User: The target is a DUF1653 domain-containing protein, with this sequence: MNKIPNGIYEHYKGKQYEVLGIVHHSETVEPLVLYKALYEIPQFGKDSLWVRPLKIFTENVMVNGKETPRFKFVRKK

The starting nanobody, numbered sequentially along its chain: QVKLEESGGGLVQAGGSLRLSCAASGSTFDIGLMGWFRQAPGKEREFVADIIIYDGSTYYADSVKGRFTIYRDNYKNTVYLQMNSLKPEDTAVYYCNALDSDTLELYWGQGTQVTVSS

The two are predicted to dock like this:
């Protein structure tokens, strides 16, 4: 199942993002998480849109010896 | 955490050249883009150039196209800004920045002064 709930997620380093849905790379069919930065990045402006492979977005990473989600669902918007 | 250190600024005559360097250290694995902005006294900070680390693609402000070249060291977390045909209007503090592609956080250096005399 290539689905995660839309809404606010928190990266393990503390920044938050809004997941808008799952998109697919047109050439590889790879599922990608479409998400929005909730702050301005000068080169990209306000509310910039980004993609991350679903596998990478949903994987756990090791933080201080503890397996931790890369992004954790916080709430629906 | 990423630390950026700019160097290479100074005083130069109009028509001259300088090369700025920006060295990234610390947790640099996820840096996806590095770039340069500048700020002249009384003005807003403005984009100069950036480079995408993954494929080396470069982008320039119109005001510096053809005169400035951004490039990177393939073996180091360092980017350079070669500035040729300098004009008094290029006088500013030049700031390096870097984008962490995992968190989309921006890191800024402390800046290096470039002064172009007529």

Expert: All structures and binding effects here are computed, not measured.

User: The first candidate puts methionine in place of the binder's Leu33 in CDR1 and glutamate in place of Asp102 in CDR3. What happens?

Expert: Leu33 rests on the target's Phe44, while Asp102 hydrogen-bonds to His11 and forms salt bridges with Arg52 and Arg70. Predicted binding is improved, and this becomes the template. Met33 also reaches the target's Gln43, and Glu102 keeps aspartate's partners, though the binder's Asp100 loses its bridge to the target's Lys13. Longer, flexible side chains may fit more comfortably, but neither edit can take sole credit.

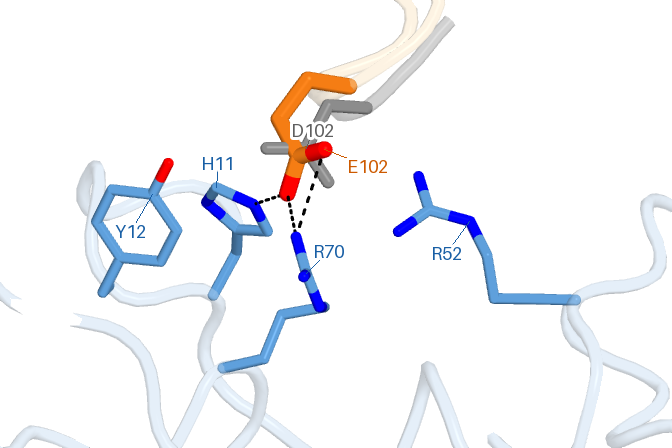
Glutamate replaces Asp102 near His11, Arg52 and Arg70, with the old side chain gray, the new one orange and target residues blue. Here and below, any dashes link polar atoms that lie close in one sampled model; the text goes by what most predictions agree on, which may be fewer bonds.

User: What about isoleucine in place of Met33, with aspartate in place of Glu102?

Expert: Met33 touches the target's Gln43 and Phe44, and Glu102 holds His11 and both arginines. Computed binding goes down sharply. Asp102 keeps those partners, but Ile33 has no stable contact, perhaps because its early branch limits its reach.

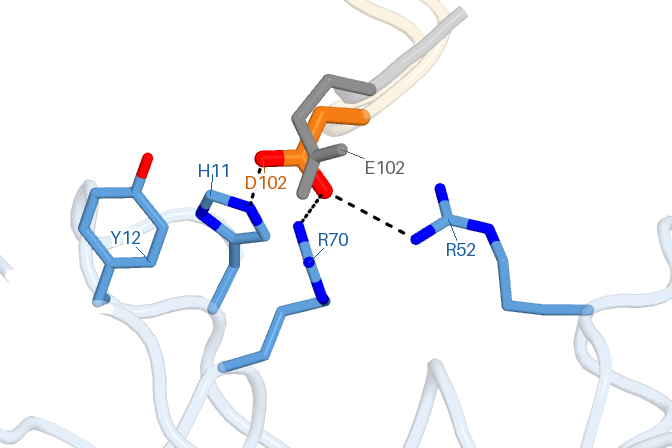
Aspartate replaces Glu102 near the target's His11, Arg52 and Arg70.

User: Asparagine in place of Asp50 in CDR2, and valine in place of Glu105 in CDR3?

Expert: Asp50 grazes the target's Gln43, and Glu105 lies against Lys15. Predicted binding is essentially unchanged, so the template stays. The replacements make the same contacts, suggesting that neither charge is essential here.

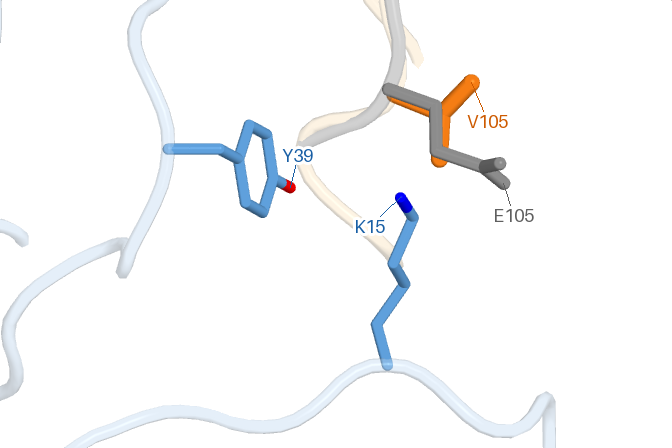
Valine replaces Glu105 near the target's Lys15 and Tyr39.

User: Tyrosine in place of Asp50, and proline in place of Leu104 in CDR3?

Expert: Asp50 only brushes the target's Gln43. Leu104 nestles among Tyr17, Tyr35 and Trp50, its backbone bonded to Tyr39. The candidate ranks far lower. Tyr50 leans on Gln43 and Pro104 stays in the aromatic pocket, but the binder's Thr103 loses its backbone bond to Tyr39. Proline's rigid ring may distort the loop, though the bulky tyrosine could also contribute.

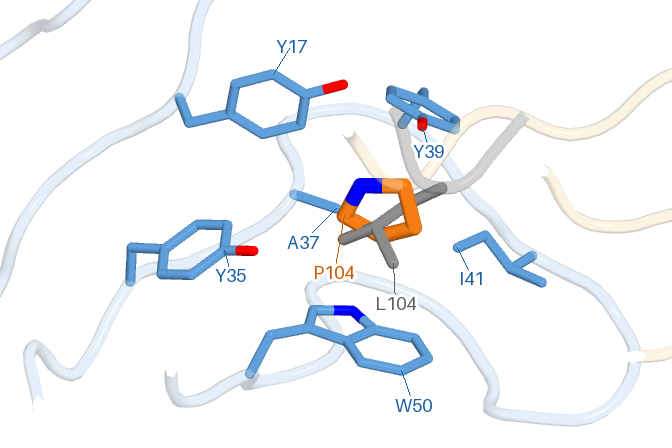
Proline replaces Leu104 among the target's Tyr17, Tyr35, Tyr39 and Trp50.

User: Methionine in place of Leu99 in CDR3, and asparagine in place of Glu105?

Expert: Leu99 sits against the target's Ile41 and Trp50, and Glu105 against Lys15. This pair is predicted to be very harmful. Met99 adds the target's Phe44, Asn105 trades Lys15 for a backbone bond to Tyr39, and the binder's Leu104 loses touch with Tyr35. The loop may be seated less well.

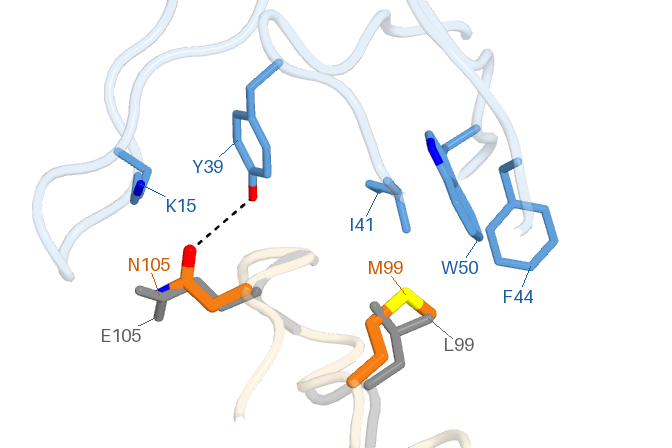
Methionine replaces Leu99 and asparagine replaces Glu105 near the target's Lys15, Ile41 and Trp50.

User: Threonine in place of Asp50, and tyrosine in place of Glu102?

Expert: Asp50 skims the target's Gln43, whereas Glu102 engages His11, Arg52 and Arg70. Predicted binding is greatly reduced, and no reliable pose emerges. Losing the acid between the arginines is a plausible cause.

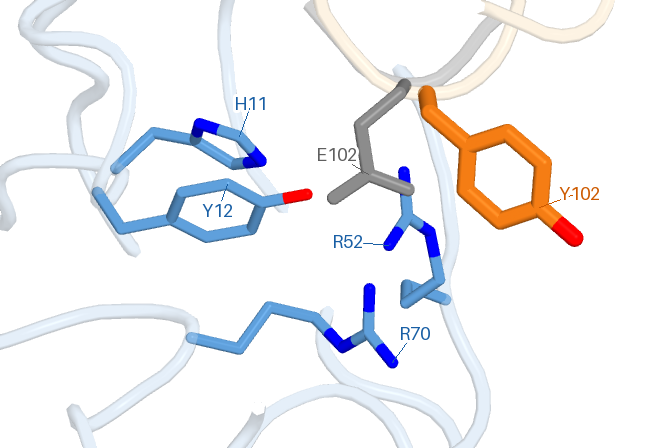
Tyrosine replaces Glu102, overlaid on the template's pose near the target's His11, Arg52 and Arg70.

User: Arginine in place of Glu102, and alanine in place of Leu106 in CDR3?

Expert: Glu102 pairs with the target's arginines, and Leu106 touches Pro42. The candidate is predicted to bind much more weakly. Ala106 still meets Pro42, but Arg102 keeps only a backbone bond to Arg52. Its positive charge is probably repelled there.

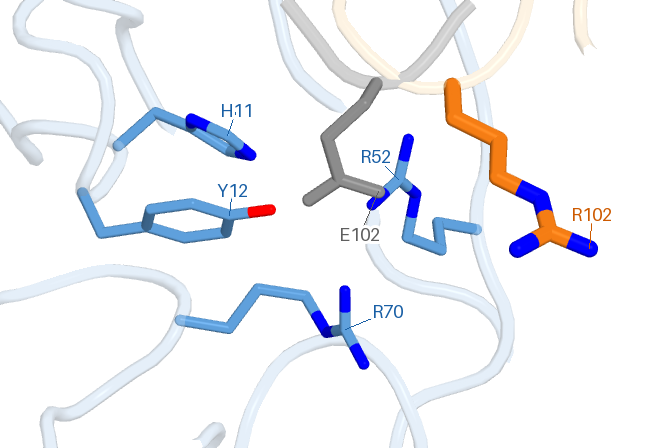
Arginine replaces Glu102 near the target's His11, Arg52 and Arg70.

User: Glutamate in place of Asp30 in CDR1, and threonine in place of Glu102?

Expert: Asp30 is at the fringe of the target's Lys13, and Glu102 holds His11 and the arginines. Computed binding drops steeply. Glu30 finds no lasting partner, and Thr102 retains just the backbone bond to Arg52. Even a small neutral residue seems a poor substitute for the acid.

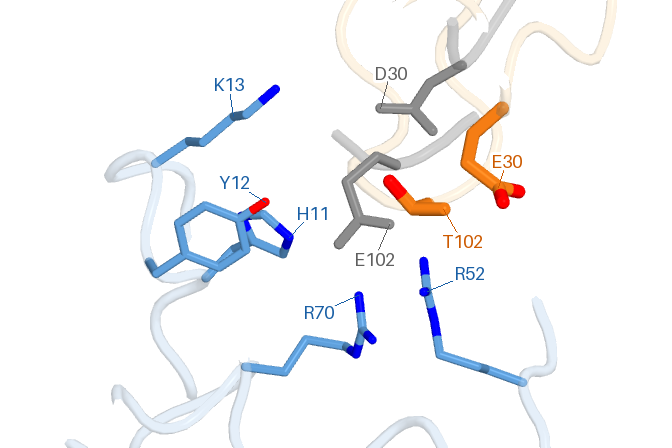
Threonine replaces Glu102 and glutamate replaces Asp30 near the target's Lys13, Arg52 and Arg70.

User: Methionine in place of Leu99, and aspartate in place of Glu102?

Expert: Leu99 contacts the target's Ile41 and Trp50, and Glu102 bridges to the arginines. This candidate ranks lower. Met99 lets go of Ile41, while Asp102 preserves the bridges. Looser packing or the shorter acid could be responsible.

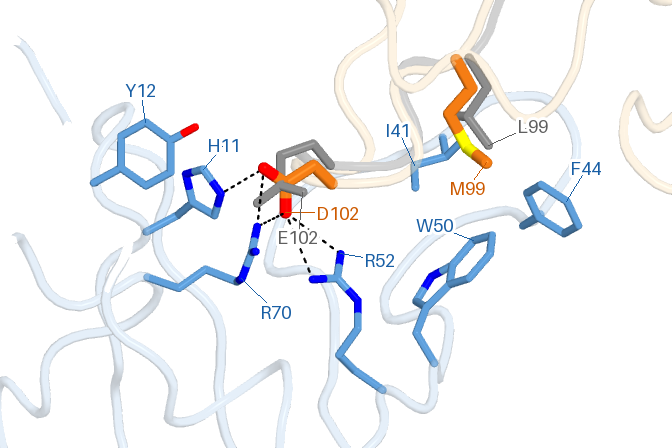
Aspartate replaces Glu102 and methionine replaces Leu99 near the target's Ile41, Trp50, Arg52 and Arg70.

User: Phenylalanine in place of Leu104, and aspartate in place of Glu105?

Expert: Leu104 occupies the target's aromatic pocket, and Glu105 rests on Lys15. Predicted binding is much reduced. Asp105 gains a salt bridge to Lys15 and Phe104 reaches Ile41, but the backbone bond from 104 to Tyr39 disappears. The larger ring may push the loop out of position.

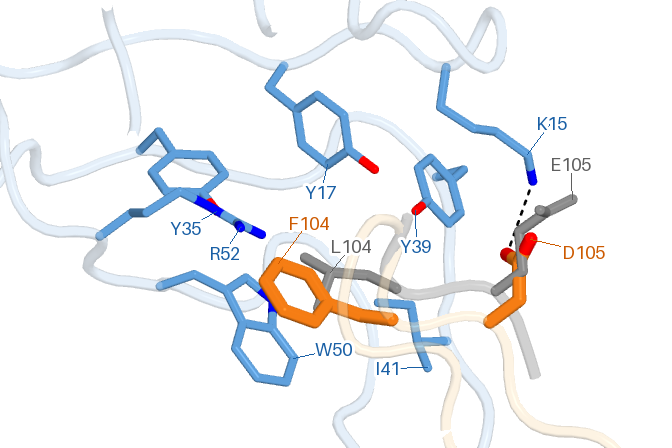
Phenylalanine replaces Leu104 and aspartate replaces Glu105 near the target's Lys15, Tyr39 and Trp50.

User: Histidine in place of Leu99, and tyrosine in place of Leu104?

Expert: Both leucines lean on the target's Trp50, with Leu99 also on Ile41 and Leu104 on Tyr17 and Tyr35. The candidate ranks far lower and has no dependable pose. Bulkier, more polar rings probably suit this hydrophobic patch poorly.

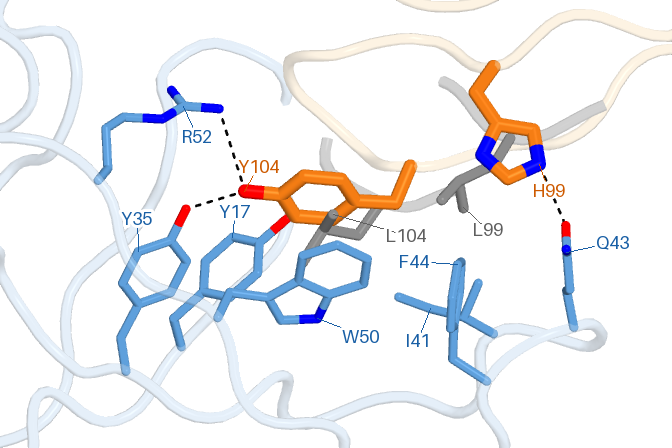
Tyrosine replaces Leu104 and histidine replaces Leu99 near the target's Tyr35, Ile41 and Trp50.

User: Tyrosine in place of Glu102, and aspartate in place of Glu105?

Expert: Glu102 engages the target's His11 and arginines, and Glu105 touches Lys15. Computed binding goes far down, with the pose left uncertain. Both candidates carrying Tyr102 behave this way, which points toward that edit.

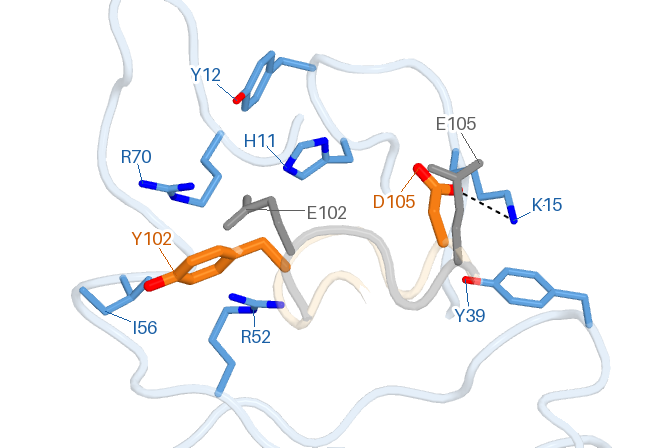
Tyrosine replaces Glu102 and aspartate replaces Glu105 near the target's Lys15, Arg52 and Arg70.

User: Arginine in place of Ser101 and aspartate in place of Thr103, both in CDR3?

Expert: Ser101 bonds through its backbone to the target's Arg52. Thr103 touches Lys13, its backbone bonded to Tyr17 and Tyr39. The pair is predicted to be helpful and enters the template. Those backbone bonds persist, Asp103 adds His11, and the binder's Asp100 regains its bridge to Lys13. An acid may suit the nearby lysines, though Arg101's share is unknown.

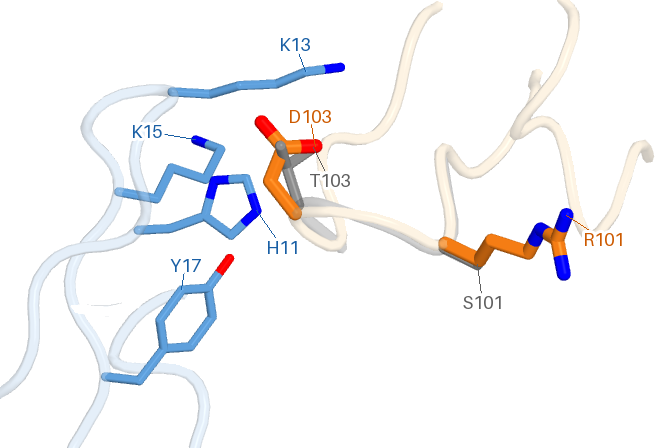
Aspartate replaces Thr103 and arginine replaces Ser101 near the target's His11, Lys13 and Lys15.

User: Threonine in place of Asp100 in CDR3, and phenylalanine in place of Leu106?

Expert: Asp100 has that bridge to the target's Lys13, and Leu106 touches Pro42. The candidate is predicted to bind more tightly and becomes the template. Thr100 makes no consistent contact, while Phe106 covers both Ile41 and Pro42. The binder's Asp50 takes over from Asn97 in hydrogen-bonding to Gln43, and Leu99 reaches Phe44. Broader hydrophobic packing may outweigh the lost bridge.

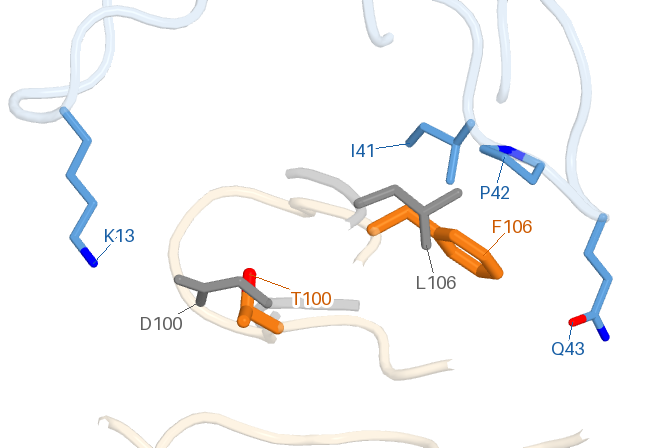
Phenylalanine replaces Leu106 and threonine replaces Asp100 near the target's Lys13, Ile41 and Pro42.

User: Asparagine in place of Asp103, and phenylalanine in place of Leu104?

Expert: In this template, Asp103 forms a salt bridge with the target's Lys15, and Leu104 touches Ile41 and Trp50 while bonding to Tyr39. Predicted binding is reduced. Asn103 loses Lys15, and Phe104 reaches Tyr17 and Tyr35 but again gives up the Tyr39 bond. Either loss could matter.

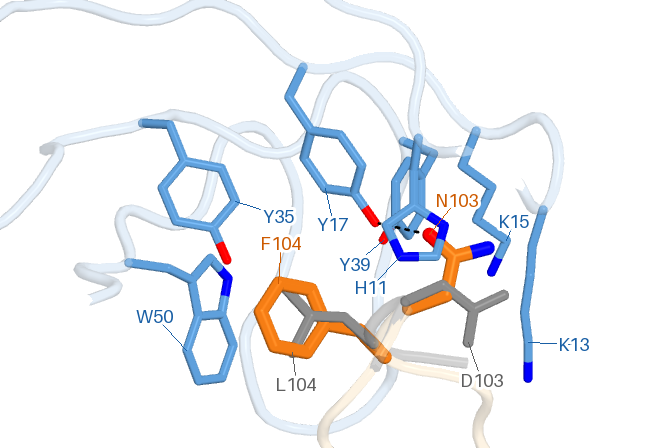
Asparagine replaces Asp103 and phenylalanine replaces Leu104 near the target's Lys15, Tyr39 and Trp50.

User: Glutamate in place of Asp50, and tyrosine in place of Asp103?

Expert: Asp50 hydrogen-bonds to the target's Gln43, and Asp103 pairs with Lys15. Computed binding goes down. Glu50 hardly reaches Gln43. Tyr103 bonds to the target's backbone from Lys13 to Lys15, but Lys15 loses its bridges to both 103 and 105. The new bonds apparently do not compensate.

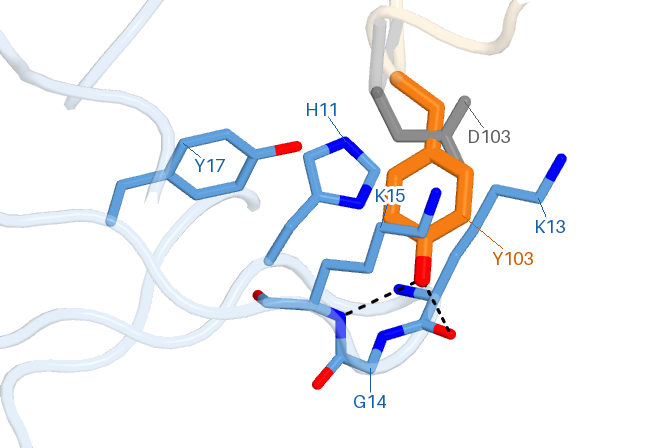
Tyrosine replaces Asp103 near the target's Lys13, Gly14 and Lys15.

User: Threonine in place of Asp103, and glutamate in place of Leu104?

Expert: Asp103 bridges to the target's Lys15, and Leu104 lies on Ile41 and Trp50. These edits are predicted to be very harmful. Thr103 loses the bridge, while Glu104 bonds to the pocket's tyrosines and pairs with Arg52. Burying a charge there probably costs more than those bonds repay.

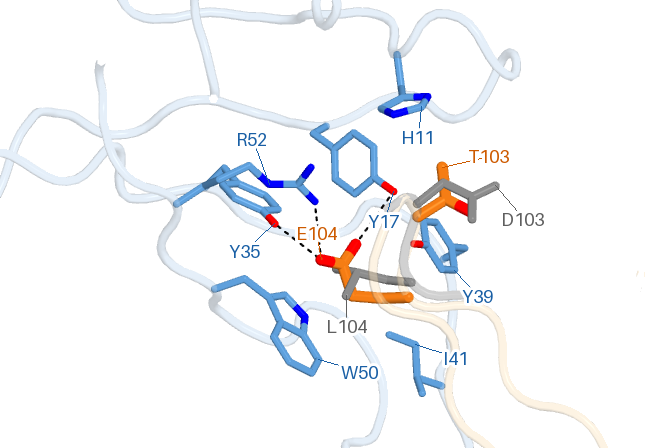
Threonine replaces Asp103 and glutamate replaces Leu104 near the target's Tyr17, Tyr35, Tyr39 and Arg52.

User: Serine in place of both Leu104 and Glu105?

Expert: Leu104 meets the target's Ile41 and Trp50, and Glu105 now has a salt bridge to Lys15. The candidate ranks much lower. Ser104 keeps Trp50 and the Tyr39 bond but loses Ile41, and Ser105 only grazes Lys15 and Tyr39. Since valine was tolerated at 105 earlier, an underfilled pocket at 104 seems the likelier cause.

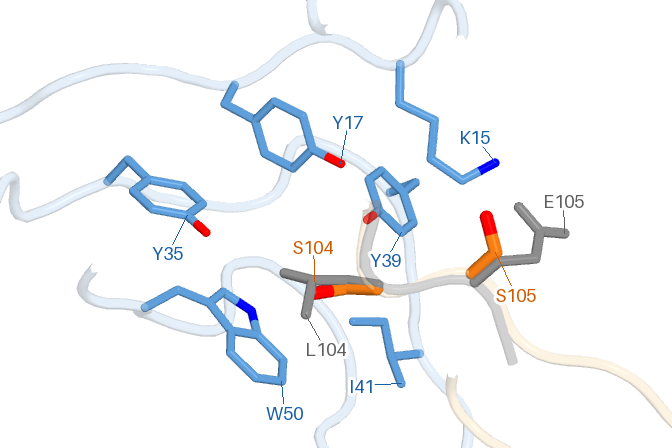
Serines replace Leu104 and Glu105 near the target's Lys15, Ile41 and Trp50.

User: Phenylalanine in place of Met33, and aspartate in place of Glu102?

Expert: Met33 rests on the target's Phe44, and Glu102 engages His11, Tyr12 and the arginines. Weaker binding is predicted. Both replacements keep these partners, although the binder's Leu99 slips off Phe44. The contacts offer no clear explanation, but every return to Asp102 has ranked lower, always alongside another edit.

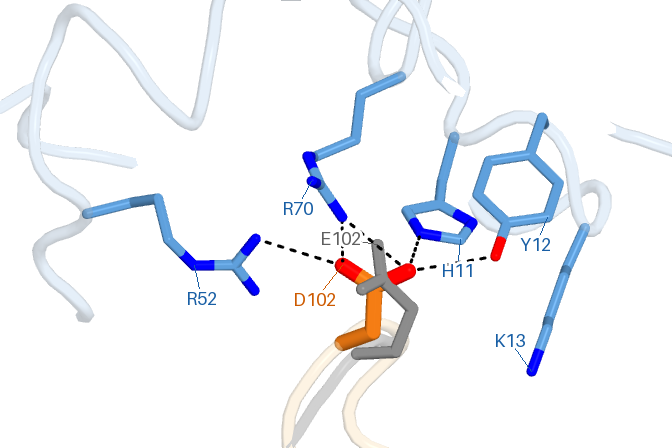
Aspartate replaces Glu102 near the target's His11, Tyr12, Arg52 and Arg70.

User: Which design is best overall, and what does this target want?

Expert: The best carries Met33, Thr100, Arg101, Glu102, Asp103 and Phe106. It ranks far above the start, with a confidently modelled interface: QVKLEESGGGLVQAGGSLRLSCAASGSTFDIGMMGWFRQAPGKEREFVADIIIYDGSTYYADSVKGRFTIYRDNYKNTVYLQMNSLKPEDTAVYYCNALTREDLEFYWGQGTQVTVSS

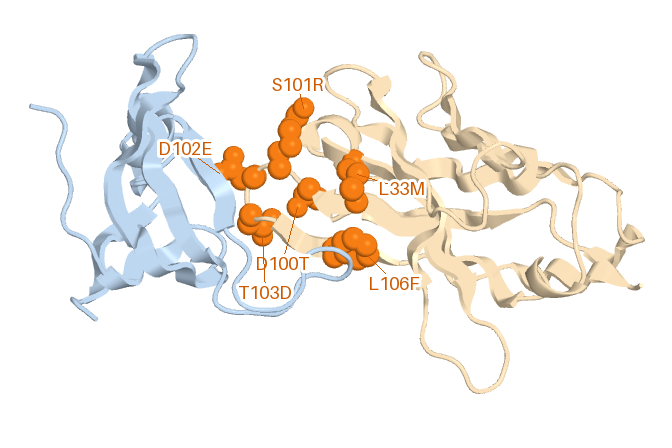
The final complex shows the target in pale blue, the binder in pale orange and side chains that differ from the start as orange spheres.

The predictions favor an acidic CDR3 tip flanked by hydrophobic residues. Binder position 102 wants an acid, preferably glutamate, against the target's His11, Arg52 and Arg70. Aspartate at 103 suits Lys15, and the backbone of 101 to 104 bonds to Arg52, Tyr17 and Tyr39. Leucines at 99 and 104 fit around Trp50, phenylalanine at 106 covers Ile41 and Pro42, and methionine at 33 meets Phe44. The binder's Asp50 and framework Phe37 and Phe47 hold the target's Gln43. Charge looks optional at 100 and possibly at 105.

Because edits came in pairs, these individual preferences are inferences. They argue against neutral or positive residues at 102, against replacing Leu99, and against proline, aromatic, small polar or charged residues at 104, even when these add contacts.